Fitting a helical minibinder to a UPF0102 protein

An exposed patch that mixes greasy and charged side chains poses an awkward chemical problem. A binder has to shelter the greasy parts from water without stranding the charges. This site, on the Actinomycetes UPF0102 protein SAMN05443637_12378, was such a patch, and the binder had 73 residues.

Target sequence: MAAKDDLGRRGEDIAVRYLEHQGMVVLSRNWRCRAGELDVVATDAHQLVVCEVKTRSSERFGAPAEAVDPKKAGRIKRVTQAWLAAHRVRWCDLRFDVVAVVAEPGAPARITHYRSAF

Starting binder: MSEEELEEEFEELAEAAKKARKEDYREFLEKIDAFIDRVEEEERKNPSLKELRKRFAREFLRLFARYIAAQRQ

Modelled complex:
């Protein structure tokens, strides 16, 4: 539905700005292929970072979970190989991060960045 | 091929990335692929080049990032 998509887009925008503030260069957003999709692909010095963005509108039960279940992690890693092939990127170290965003209306966004989460 | 020659070729690729335009992207990628193949072949002949390859690998992502950023201008 449109409202759910809007929250996710806002969370991703917030995450991308955060990552850029950390000195990372964002290469792709919402990159899709037959195998699935990647939220954000970015560089961090010599590492290619694929970042899963998790967004919530409130912290009802505490911080958002940072875990990515093994099945989704496997799919993300397969889609990453497709991304590398499409962009002809060879010789890179891969890192898989999670950025958790709490975007409450009327409040500053809260971001937790889990490096090497999966 | 010597370590010095490989380092010189890498520097040439780095300069090309700084000057890259959209119409040059395919040629840049082909040069990168060819360089990677050459270094891997030389490493097979001389395994001591493994550390040099690793240094190149760590630097290549910065070249791609620079090239991609330039294309979005």

The structures and binding outcomes here were all computed, and none was measured.

At the start, the binder's second and third helices flanked the target's W91. Acids on the second helix paired with target R88 and R90, while the third helix ran past target L27 and H46. A script chose the mutations, and each candidate was built from and compared with the reference, the best design up to then. Residues belong to the binder unless assigned to the target.

The first candidate was I36Q+F64R. I36 had rested against target R90 and W91, and F64 against target V89. The pair brought a predicted affinity gain and became the reference. Q36 kept the same neighbours, while R64 stayed against V89 and hydrogen-bonded to the backbone of target R88. Arginine may suit this spot because its stem can pack while its tip reaches a carbonyl, though either mutation could have helped.

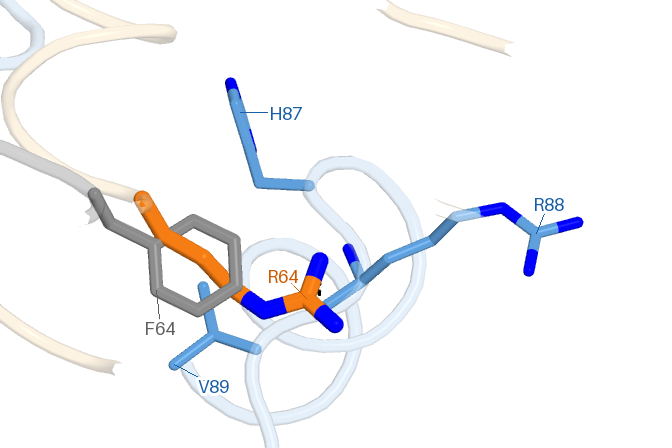
F64R beside target H87, R88 and V89, with the old side chain gray, the new one orange and target residues blue. Throughout, dashed lines are the polar contacts of just the one model drawn; the text goes by what most predictions agree on, which may be fewer bonds.

In A14V+D33E, A14 had no steady target contact, while D33 had a salt bridge to target R88 and a backbone hydrogen bond to target R90. Predicted binding shifted strongly for the better, and both mutations were kept. E33 retained just the salt bridge, V14 stayed off the interface, and R64 switched to the backbone of target H87. Glutamate's extra reach may have let the helix settle better, but an indirect effect of V14 was also possible.

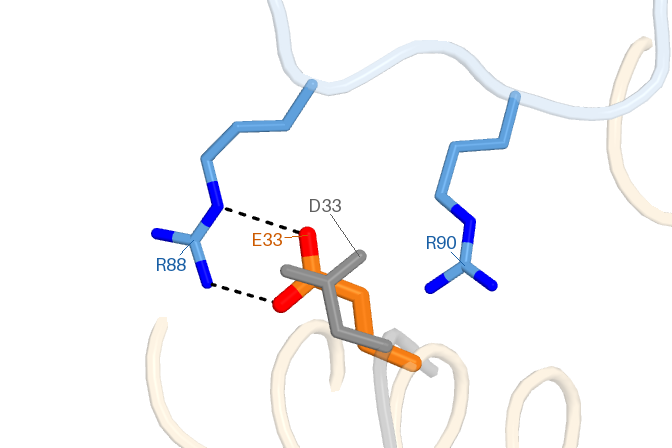
D33E with target R88 and R90.

L29Q+D37Y+A65W changed L29, which lay against target R88, D37, which paired with target R90, and A65, which touched target L27. This candidate was predicted to associate far less readily than the reference and was dropped. The complex could not be modelled reliably, so the cause was uncertain. Removing an acid and crowding a small residue's space with tryptophan were both plausible problems.

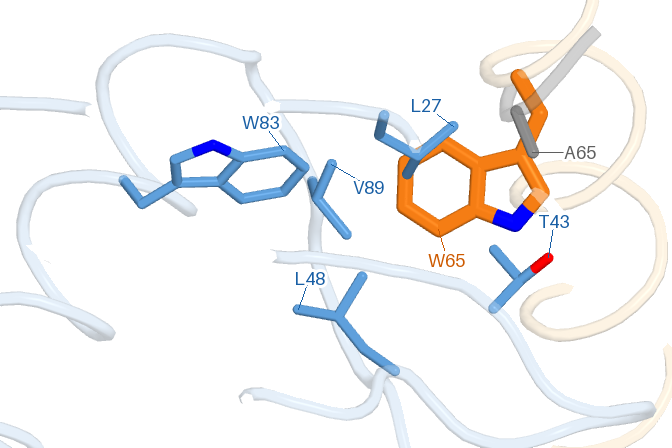
A65W with target L27, T43, L48, W83 and V89.

Next came R55A+F56L. R55 had no lasting contact, whereas F56 packed against target W91. The computed effect was strongly affinity-lowering, and the reference stayed. A55 also made no steady contact, and L56 only grazed the tryptophan, suggesting that leucine lacked the reach and flat face of the phenyl ring.

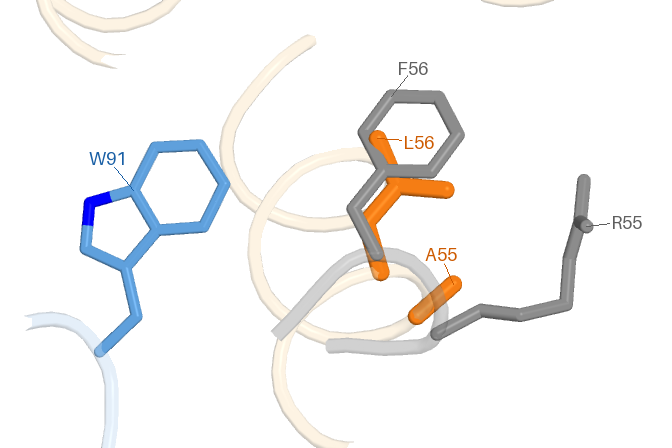
R55A+F56L near target W91.

L29V+A57G+R58K altered the residues touching target R88, W91 and H46, respectively, with R58 also hydrogen-bonding to that histidine. The modelled interface bound better, making this the new reference. V29 still met R88, and E33 now packed against it too, but G57 and K58 hardly reached the target. Smaller side chains may have eased the fit, although the contacts did not clearly explain the gain.

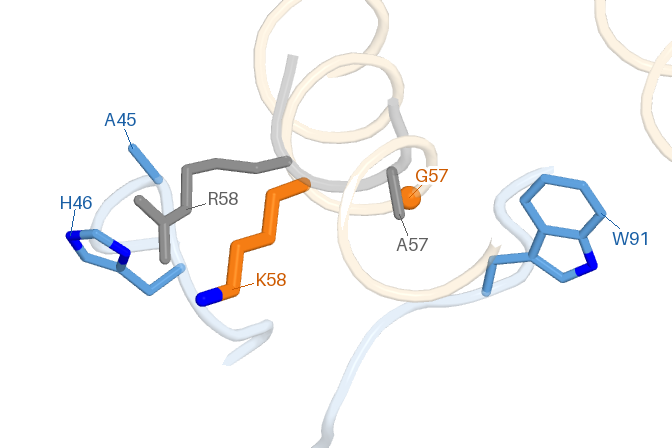
A57G+R58K with target A45, H46 and W91.

In E30N+F60Y, E30 had only brushed target R88, and F60 had packed against target W91. The prediction was a much looser partner, so neither mutation was kept. N30 hydrogen-bonded to R88, while Y60 left W91 and bonded to the backbone of target R88 and R90. R62 lost target A45, and A65 lost target L27. Accommodating the hydroxyl may have disturbed the third helix's seating.

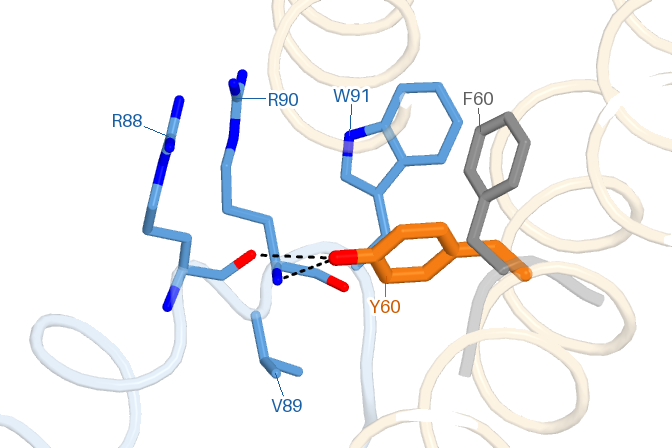
F60Y with target R88, V89, R90 and W91.

F10G+E30N+F60Y repeated those mutations and also replaced F10, a first-helix residue away from the target. A predicted affinity loss, less severe this time, left the reference in place. N30 again bonded to target R88, and Y60 stayed on target W91, yet A65 and R72 lost target L27. Both tyrosine candidates thus loosened contact with L27, wherever the ring sat. The contacts did not reveal why F10G softened the loss.

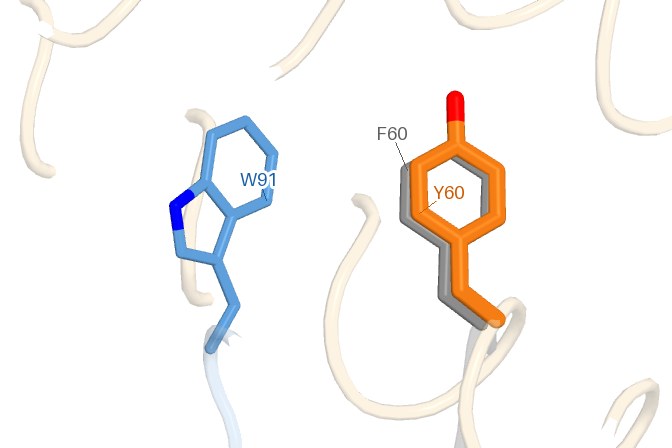
F60Y beside target W91.

V39I+I68L made conservative swaps at V39, against target W91, and I68, against target L27 and H87. Computed binding shifted sharply for the worse, and the candidate was set aside. I39 kept W91, but F56 lost it, and L68 held only L27. An added carbon or a relocated branch may have been enough to upset close packing.

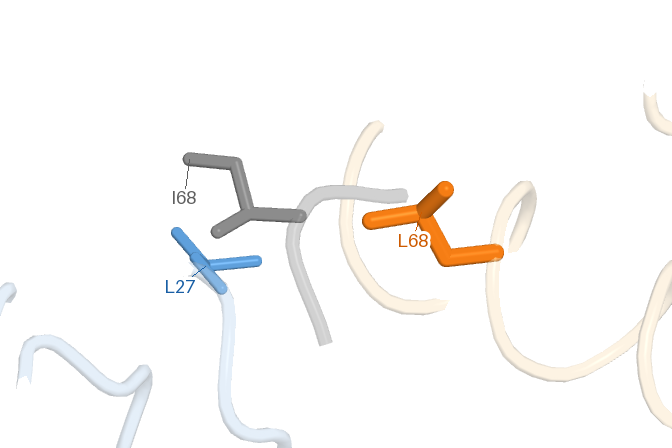
I68L near target L27, with the old binder laid onto the new pose.

Q36E+E40V moved an acid along the second helix. Both original residues touched target W91, Q36 lay against target R90, and E40 formed a salt bridge with R90 and a hydrogen bond to W91. The candidate was expected to associate less readily and was not kept. E36 paired with R90, but V40 could only pack against W91. The replacement salt bridge apparently did not make up for a glutamate that engaged both residues.

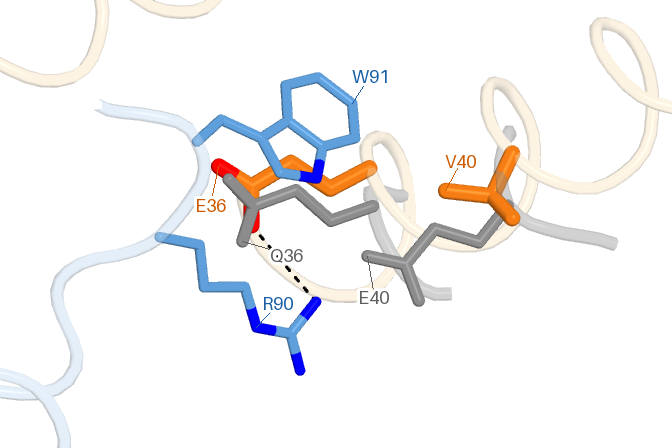
Q36E+E40V with target R90 and W91.

In F56L+R72K, the original residues packed against target W91 and L27, respectively. The pair was predicted to lower affinity greatly, leaving the reference unchanged. K72 added hydrogen bonds to the backbone of target V26 and L27, but L56 again scarcely met W91. Similar losses with different accompanying mutations pointed toward F56L as the cause.

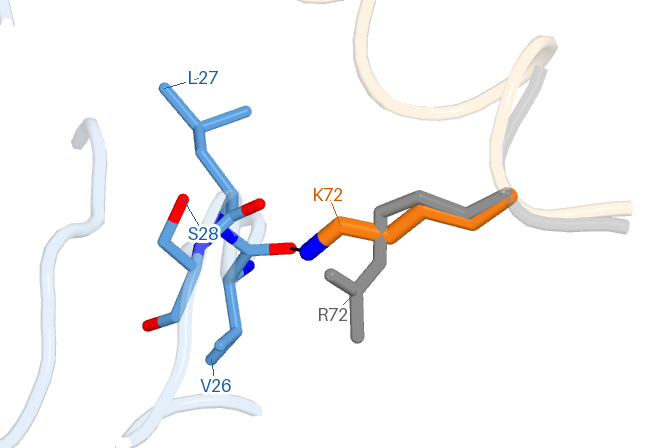
R72K with target V26, L27 and S28.

R26P+G57K replaced residues that had only skimmed target R88 and W91, respectively. The modelled interface bound far worse, and the candidate was discarded. P26 made no steady contact, while K57 packed against W91 and formed a salt bridge with target D93. Proline may have distorted the second helix, or lysine may have been too bulky for its spot.

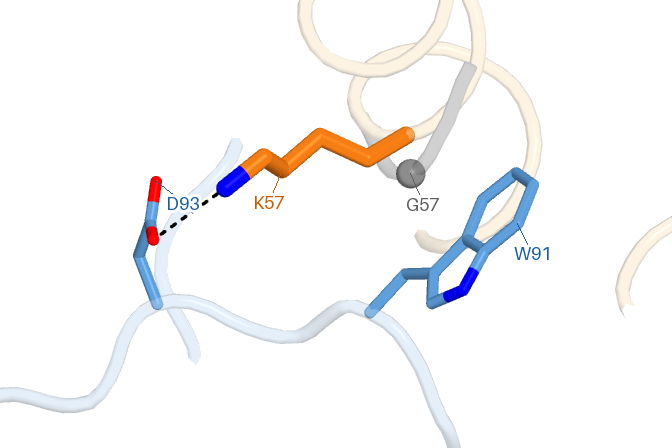
G57K with target W91 and D93.

E33D+Q36M shortened the acid paired with target R88 and replaced the glutamine lying against target R90 and W91. The prediction was a far looser partner, so the reference stood. D33 kept the salt bridge, and both new residues touched W91, but V39, R53 and F56 all lost that ring. The packing around it seemed to have rearranged. This fitted the earlier gain with glutamate at 33, without isolating it.

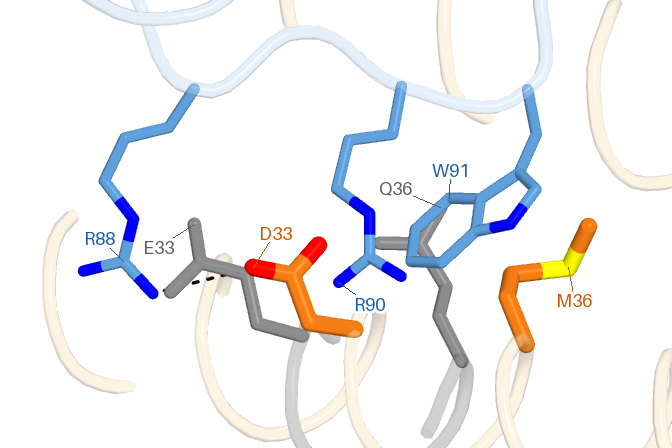
E33D+Q36M with target R88, R90 and W91.

E30D+D37N+E40R changed E30, at the fringe of target R88, along with D37 and E40, which both paired with target R90. The result was a predicted affinity loss, and none was retained. D30 paired with R88 and E33 picked up R90, but N37 offered R90 only a hydrogen bond, and R40 merely packed against target W91. Neutralizing one acid and reversing another probably made a poorer match for the positively charged loop.

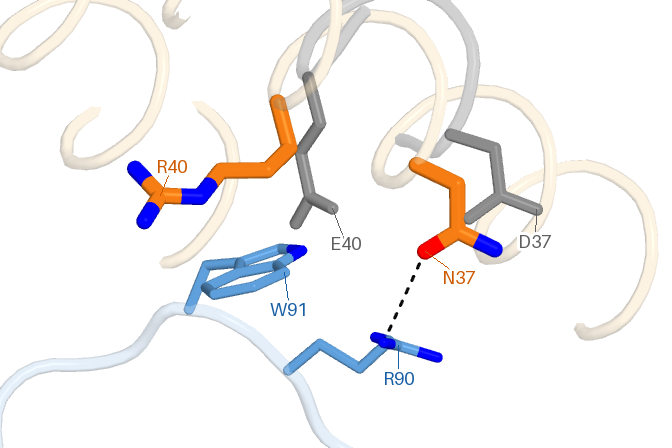
D37N+E40R with target R90 and W91.

In E23K+E30N+A69V, E23 had no steady contact, E30 grazed target R88, and A69 grazed target V25. Predicted binding shifted favorably, and this became the reference. K23 stayed clear of the target, N30 hydrogen-bonded to R88, and V69 lightly touched target V25, V26 and L27. The new bond or valine's extra surface might have helped. E30N's presence here also made F60Y the likelier source of the earlier losses.

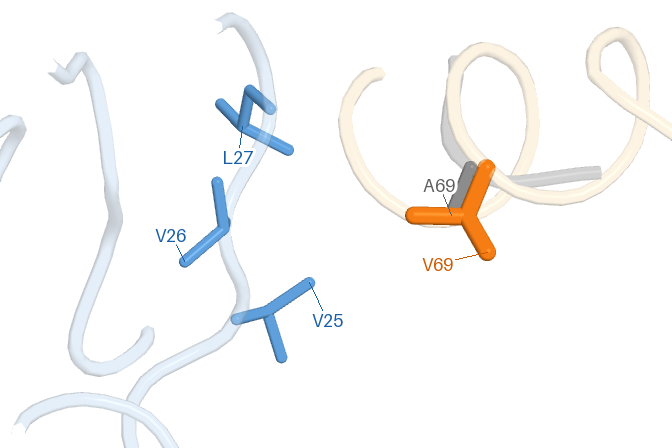
A69V with target V25, V26 and L27.

Y25F+R26E changed Y25, which was off the interface, and R26, whose positive charge sat near target R88. The candidate was predicted to associate about as readily as the reference and was not adopted. F25 made no steady contact, while E26 formed a salt bridge with R88. At this exposed edge, water may have weakened both the old repulsion and the new attraction.

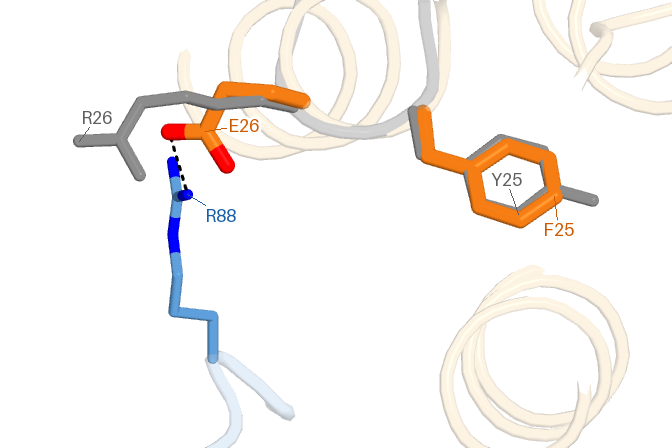
Y25F+R26E near target R88.

R26Q+K54S+L61Q replaced that same arginine, the non-contacting K54, and L61, which packed against target Q47. The computed effect was strongly affinity-lowering, and the candidate was dropped. No trustworthy arrangement of the complex emerged. Since position 26 had tolerated a charge reversal, putting a polar amide at 61 was the more likely problem.

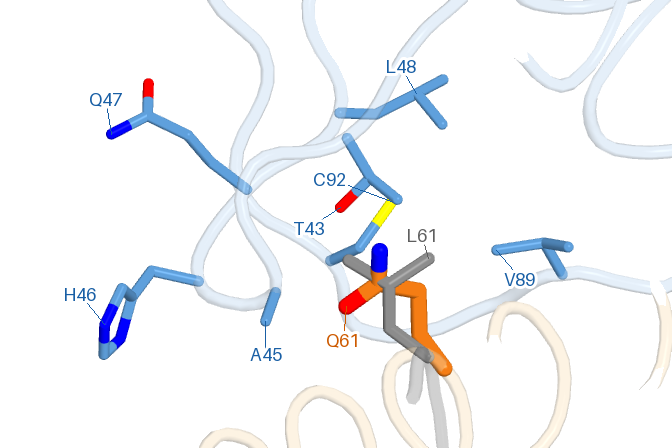
L61Q with target T43, H46, Q47, L48 and C92, with the variant laid onto the earlier design's pose.

R26E+I32L again changed the arginine near target R88, along with I32, which had no steady target contact. The modelled interface bound worse, so the reference remained. E26 paired with R88 as before, and L32 stayed off the target. The contacts did not explain the loss, though leucine may have altered the binder's internal packing.

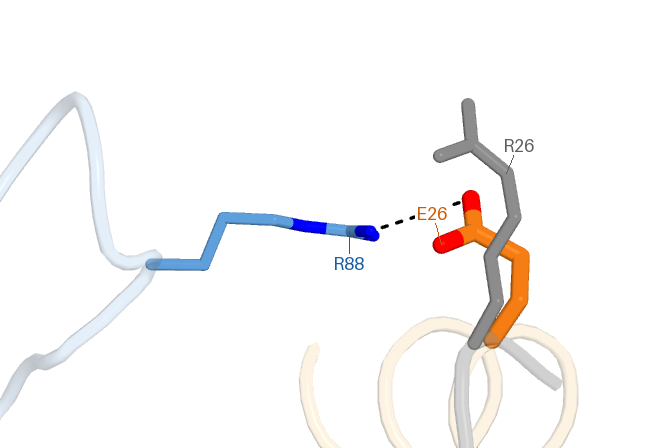
R26E beside target R88.

E4P+Y67M changed residues in the first and third helices, neither in steady contact with the target. The prediction was an essentially unchanged partner, and the reference was kept. Both replacements stayed off the interface, although L61 gained contact with target C92. Proline was probably tolerated because a helix's first turn accommodates it easily.

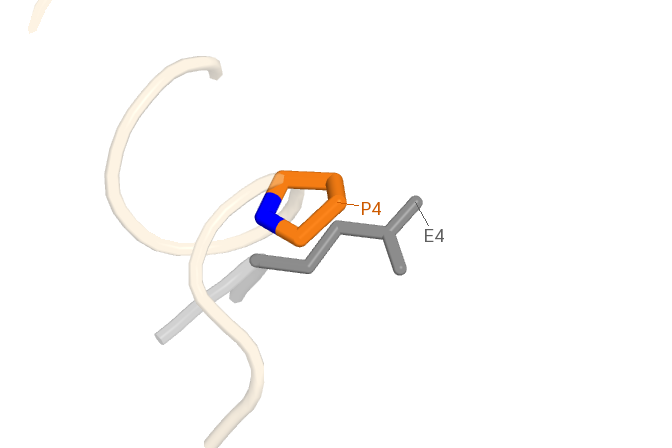
E4P, with no target residue close enough to be drawn.

The best design overall was the one completed by E23K+E30N+A69V, which also carried I36Q, F64R, A14V, D33E, L29V, A57G and R58K. It was predicted to bind far better than the start, with a confidently modelled interface.

Final binder: MSEEELEEEFEELVEAAKKARKKDYREFVNKIEAFQDRVEEEERKNPSLKELRKRFGKEFLRLRARYIVAQRQ

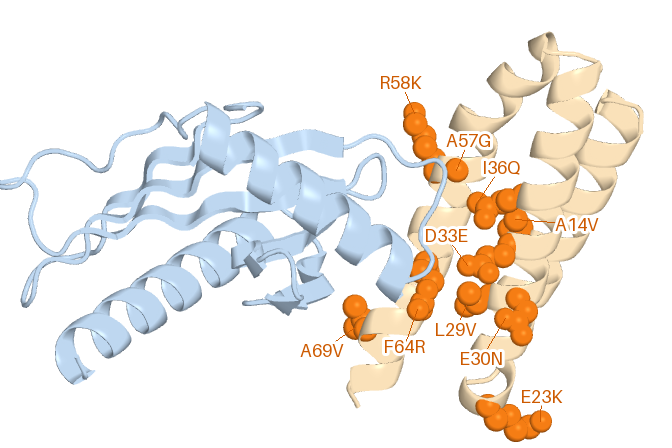
The final complex, with the target pale blue, the binder pale orange and side chains that differ from the start as orange spheres.

The predictions favored a binder that enclosed the target's W91 and matched the neighbouring arginines with acids, though combined mutations made each preference an inference. Around W91, that meant phenylalanine at 56 and 60, valine at 39, glutamine at 36, the stem of R53 and little bulk at 57. Target R90 was best served by D37 and E40, the latter also hydrogen-bonding to W91, and target R88 by E33, supported by V29 and N30.

Along the third helix, the favored design had leucine at 61, arginines at 62 and 64 reaching target backbone, alanine at 65 against target L27, and isoleucine at 68 against target H87. The predictions argued against shrinking F56, adding a hydroxyl to F60, removing the acids facing R90, making 61 polar or putting proline in the second helix. New salt bridges and hydrogen bonds often appeared in candidates predicted to bind worse, so they were no substitute for preserving the fit around the target's tryptophan.